Sequence changes in a minibinder designed against a PaaI family thioesterase

The starting design is a 73-residue minibinder with three helices. It sits against a bacterial PaaI family thioesterase, using mainly its N-terminal stretch and its third helix. The structures and binding effects described here all come from computation, not from measurement.

Target sequence: MINRPEIMEGIRRHIQHIGGQENLKILEIEPGHARLSIEVPKEALNLYGNAHGGFLFSLCDIAAGMSTYACEVTNVTQCAGINFVRGINSGTIYVESNIVYKGRHTAVCRVDITGEEEELLVTGNFTMFLGKEI

Starting binder sequence: SLEIEMAEIFEVAREAAAENLSLDEALERLLDRARRRQGIDDPDDGPSPAQQRYVRHMLRLNTAAAKAEAENQ

Near its N-terminus, the binder runs alongside a target strand and the loop leading into it. The backbones of binder I4, M6 and A7 hydrogen bond to those of target I26, L24 and E22, respectively. In the binder's third helix, A50, Q51, Y54 and H57 cover a largely hydrophobic patch made of target I26, I29, M66, Y69 and A70. Salt bridges join binder R53 to target E72 and binder E69 to target R12. Each mutant carries one substitution and is compared with the running best, which is initially this design.

Probably, A50G leaves the binder holding the target less tightly. Binder A50, in the third helix, rests against target I29, E30 and A70, and with glycine there the complex can no longer be modelled reliably. Glycine removes the methyl group that makes these contacts and also makes a helix more flexible, so either effect could be responsible. Alanine stays.

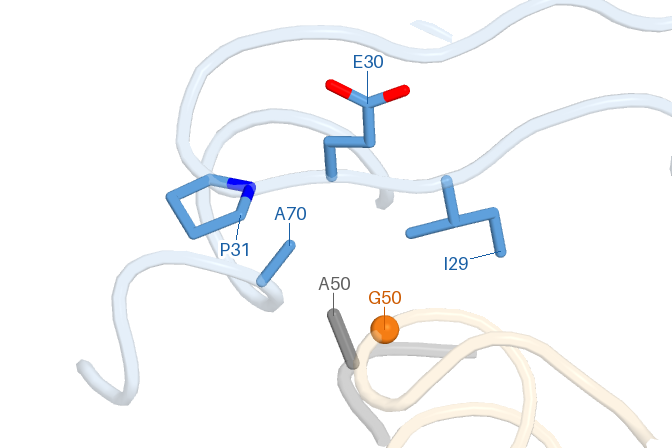
A50G is shown with target I29, E30, P31 and A70, with the old side chain in gray, the new one in orange and target residues in blue. These views use one predicted model apiece and draw its polar contacts as dashes; the text goes by what most predictions agree on, which may be fewer bonds.

Binding to the target under F10T is predicted to be roughly preserved. Binder F10, in the first helix, lies against target E22, while the smaller threonine makes no consistent contact. An aromatic ring beside a charged loop residue apparently contributes little in this pose. With nothing gained, the running best keeps F10.

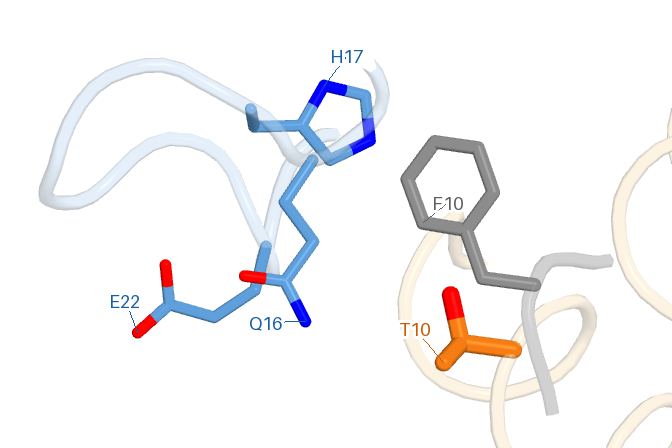
F10T is shown with target Q16, H17 and E22.

Predicted affinity for the R14V mutant goes up. Binder R14, also in the first helix, has no lasting partner on the target, whereas valine meets the hydrophobic helix residues I7, M8 and I11. The binder shifts as well, bringing its F10 against target I15, its A66 against target I11 and its E69 against target G10. Replacing a long, charged side chain with a compact, nonpolar one seems to let the binder settle onto this target helix. R14V joins the running best.

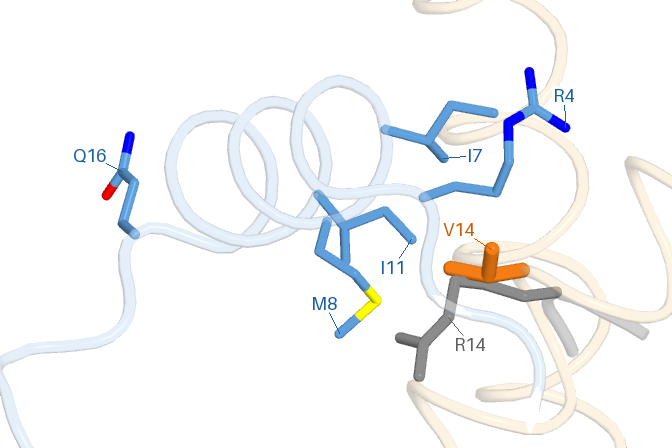
R14V is shown with target R4, I7, M8, I11 and Q16.

The Y54F mutant is expected to bind the target worse and is dropped. At binder position 54, in the third helix, tyrosine and phenylalanine both touch target I26, I29, M66 and Y69. The substitution removes only the hydroxyl group and keeps the bulky ring. The contacts do not explain the loss.

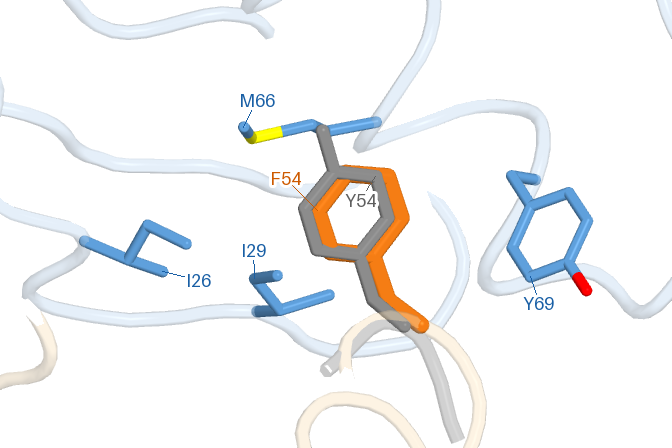
Y54F is shown with target I26, I29, M66 and Y69.

As a variant of the running best, A50I is predicted to be a far weaker binder. In the current pose, binder A50 sits against target I29 and E30, and with isoleucine no dependable arrangement of the complex emerges. Together with the glycine result, this suggests a tight space that suits a methyl group but cannot take a larger, branched side chain. A50 is retained.

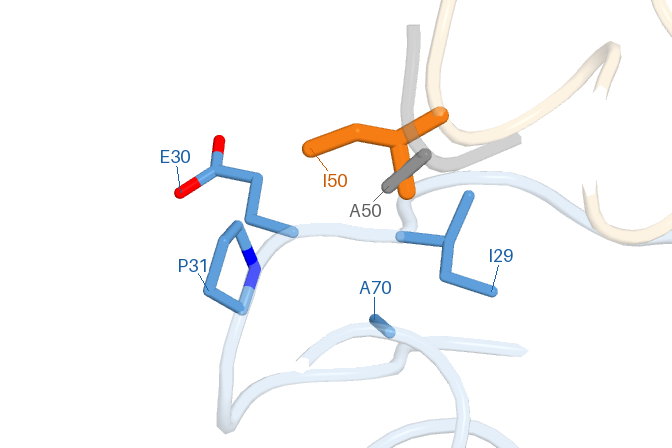
A50I is shown with target I29, E30, P31 and A70.

R53Y probably leaves the binder holding the target much less tightly. Binder R53, in the third helix, lies along target E72 and forms a salt bridge with it. With tyrosine, the binder's placement becomes uncertain, so no new contacts can be trusted. Losing the positive charge is a likely cause, though the rigid ring may also fit poorly. The arginine remains.

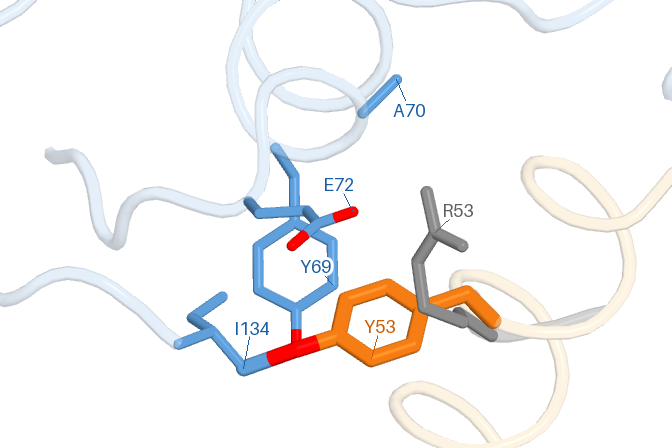
R53Y is shown with target Y69, A70, E72 and I134.

Under E69N, modelled binding to the target is impaired. Binder E69, late in the third helix, now touches target G10 and forms a salt bridge with target R13. The shorter, neutral asparagine keeps neither interaction. Contacts also disappear between binder V14 and target M8 and between binder A66 and target I11, which suggests that the charge pair helps hold the binder against this target helix. E69 stays in place.

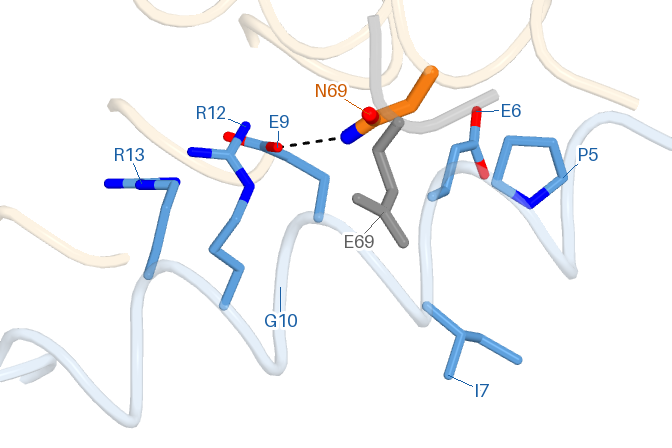
E69N is shown with target P5, E6, I7, E9, G10, R12 and R13.

Predicted affinity for the E15D mutant rises. Binder E15, in the first helix, only grazes target I2, but aspartate forms a salt bridge with target R4. Both side chains are negative, so the difference presumably lies in geometry: aspartate is one methylene shorter and appears to put its carboxylate where the arginine can meet it. E15D is carried forward alongside R14V.

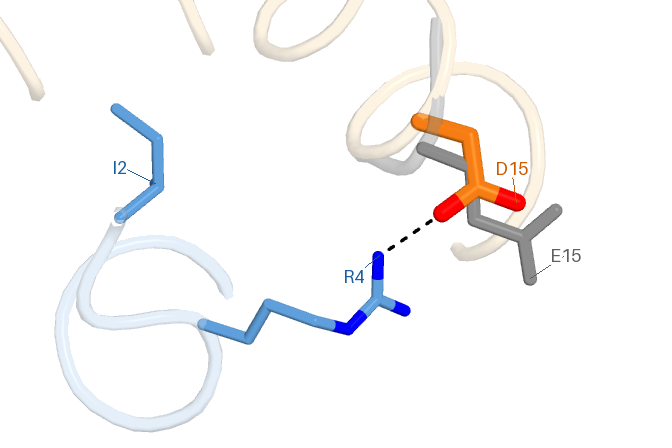
E15D is shown with target I2 and R4.

The D15Q mutant is computed to bind worse and is set aside. Glutamine gives up the salt bridge from binder D15 to target R4 and finds no regular partner of its own. Nearby contacts reshuffle: binder F10 gains target Q16 and binder E69 gains target I11, while binder V14 loses target I7 and binder A66 loses target I11. Glutamate has the charge but is longer, and glutamine is both longer and neutral, so a short acidic side chain seems to suit this position best.

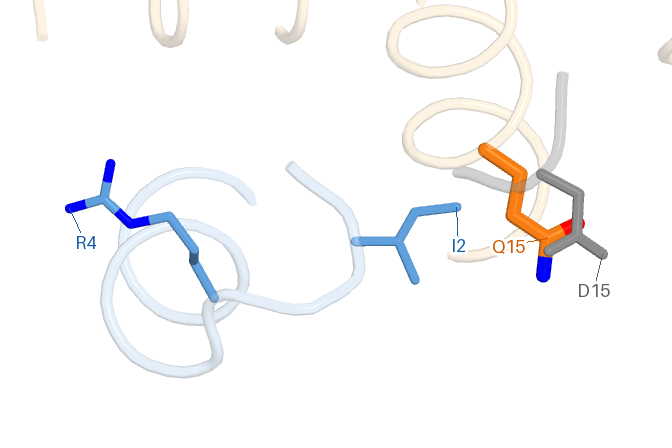
D15Q is shown with target I2 and R4.

Compared with the running best, A70Q is predicted to be about as effective a binder. Binder A70, near the end of the third helix, just brushes target I7, and the longer glutamine lies against both target I2 and I7. The added contact brings no clear benefit, perhaps because a polar amide is an indifferent partner for isoleucines. The substitution is not kept.

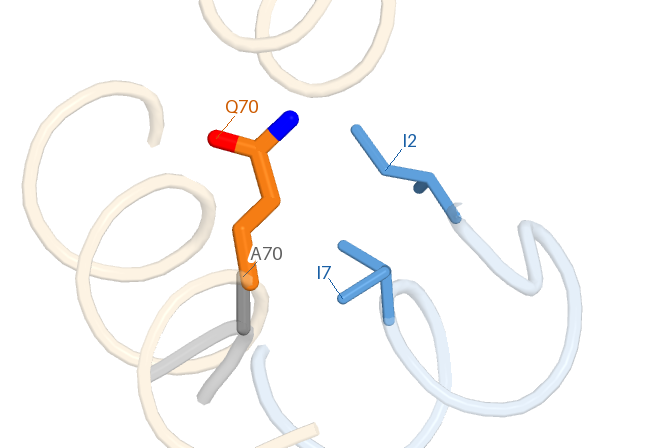
A70Q is shown with target I2 and I7.

Probably, A7R leaves the binder holding the target about as tightly as before. At binder position 7, arginine keeps alanine's contact and backbone hydrogen bond with target E22, and adds a hydrogen bond to target N23. However, it also puts a positive charge near target R12, and binder F10 loses its contact with target I15. These gains and losses may cancel, and the running best keeps A7.

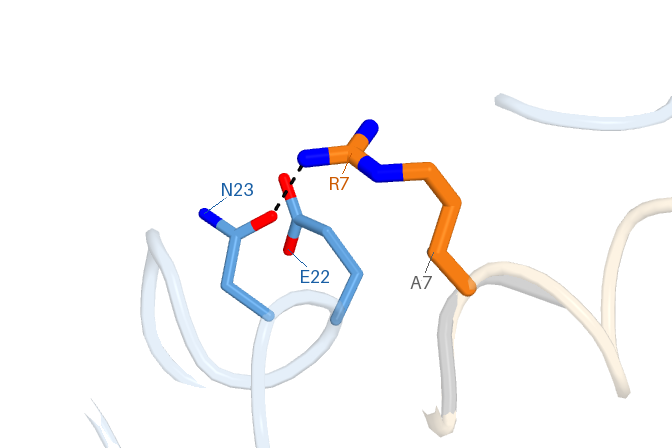
A7R is shown with target E22 and N23.

Binding to the target under Y54V is predicted to improve. Valine keeps the tyrosine's contacts with target I29, M66 and Y69, and trades target I26 for A70. Elsewhere, binder R53 gains a hydrogen bond to the backbone of target A70, binder A50 reaches target P31 and binder F10 reaches target M8, although binder M6 loses target I26. Valine and phenylalanine both lack the hydroxyl, yet only valine helps, so its small size is the likelier advantage, perhaps letting the third helix sit closer. Y54V enters the running best.

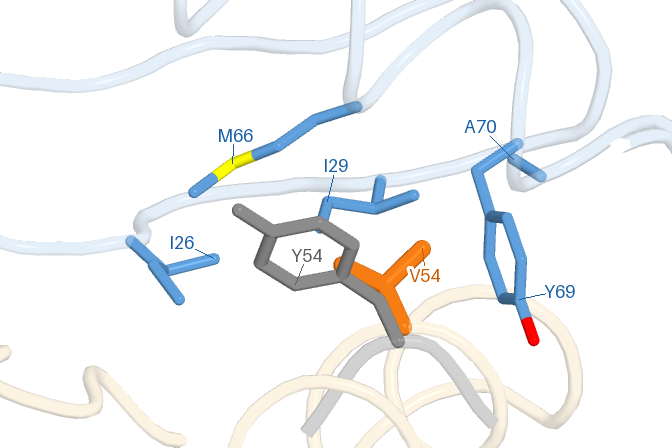
Y54V is shown with target I26, I29, M66, Y69 and A70.

Predicted affinity for the N62K mutant goes down. Binder N62, in the third helix, makes glancing contact with target I11 and I15, and lysine retains only the light touch on I15. Binder E69 also loses its contacts with target I7 and G10. A long, charged side chain may be hard to accommodate beside these hydrophobic residues, as position 14 also suggests. N62 is kept.

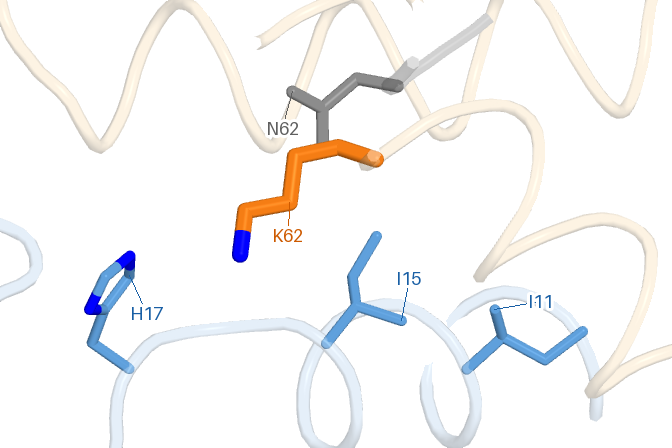
N62K is shown with target I11, I15 and H17.

The Q73R mutant is expected to bind worse and goes no further. Binder Q73, the C-terminal residue, rests against target I7, and arginine exchanges that contact for a salt bridge with target E6. A charge pair at a mobile chain end is probably exposed to water, where it may be worth less than the contact it replaces. A new salt bridge is therefore no guarantee of a better design.

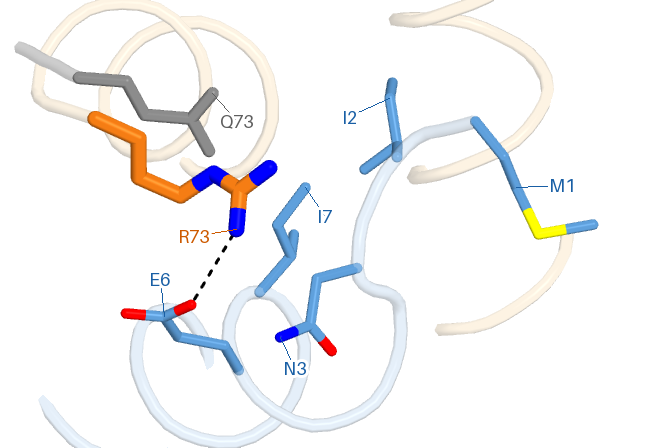
Q73R is shown with target M1, I2, N3, E6 and I7.

As a variant of the running best, A66S is a weaker binder in the prediction. Binder A66, in the third helix, lightly touches target I7 and I11, while serine holds on to neither. Binder V14 also loses target R4, and binder E69 loses target I7. The hydroxyl is likely a poor match for this nonpolar surface, and serine favors a helix less than alanine does. The alanine stays.

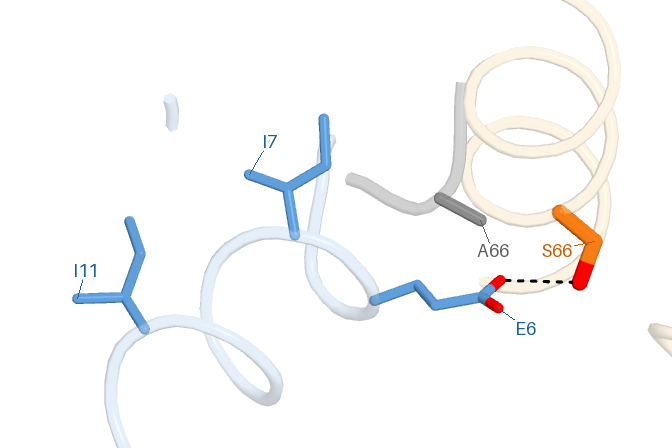
A66S is shown with target E6, I7 and I11.

Q51M probably leaves the binder holding the target more tightly. Binder Q51, in the third helix, lies against target I26 and I29. Methionine keeps these contacts and extends to target E28 on the same strand. It is similarly long and flexible but replaces the polar amide with a nonpolar thioether, which should suit the isoleucines better. Q51M is carried forward.

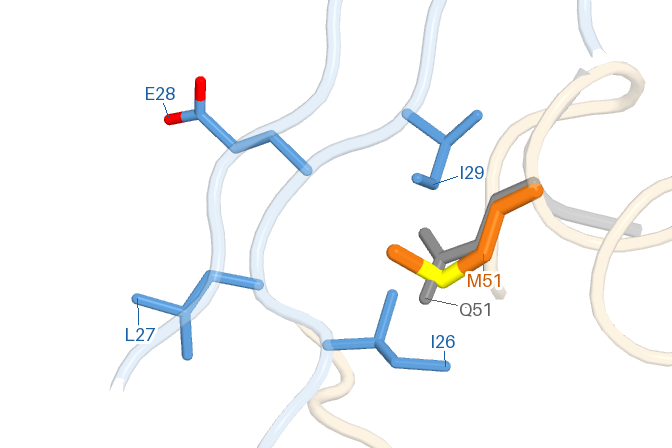
Q51M is shown with target I26, L27, E28 and I29.

The best design overall is R14V/E15D/Q51M/Y54V. It is predicted to bind far better than the starting design, and its interface is modelled with confidence.

Final binder sequence: SLEIEMAEIFEVAVDAAAENLSLDEALERLLDRARRRQGIDDPDDGPSPAMQRVVRHMLRLNTAAAKAEAENQ

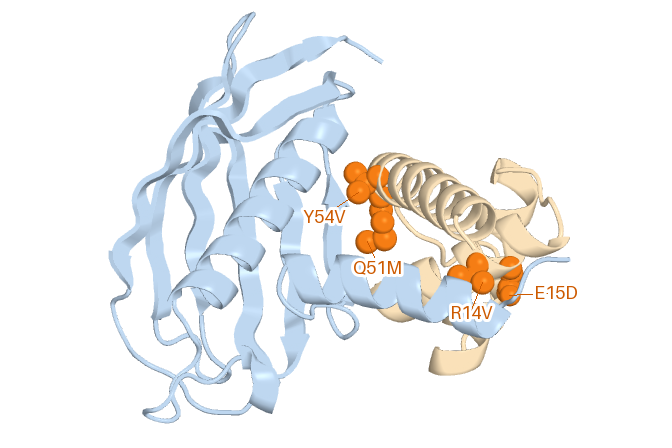
The whole final complex is shown with the target in pale blue, the binder in pale orange and the side chains that differ from the start as orange spheres.

For this target, the predictions favor a binder that covers two hydrophobic areas with well-fitted nonpolar side chains. Over target I26, I29, M66 and A70, and the neighboring E30 and P31, they favor alanine at binder position 50, methionine at 51 and a compact valine at 54. Along the target helix bearing I7, M8, I11 and I15, they favor valine at binder position 14 and alanine at 66, with binder F10 joining in once the pose shifts. The backbone hydrogen bonds from binder positions 4, 6 and 7 are present in both the starting and final designs, though no mutant tests their removal.

Around these areas, the predictions favor specific charge pairs: binder R53 with target E72, binder E69 with target R13, and the short binder D15 with target R4. They argue against removing those charges, against glycine or a bulky branched residue at binder position 50, and against an aromatic ring at 54. They also disfavor arginine at binder positions 14 and 73, lysine at 62 and serine at 66, all of which lie near the hydrophobic face of the target helix. Longer side chains that add contacts at binder positions 7 and 70 bring no clear predicted gain.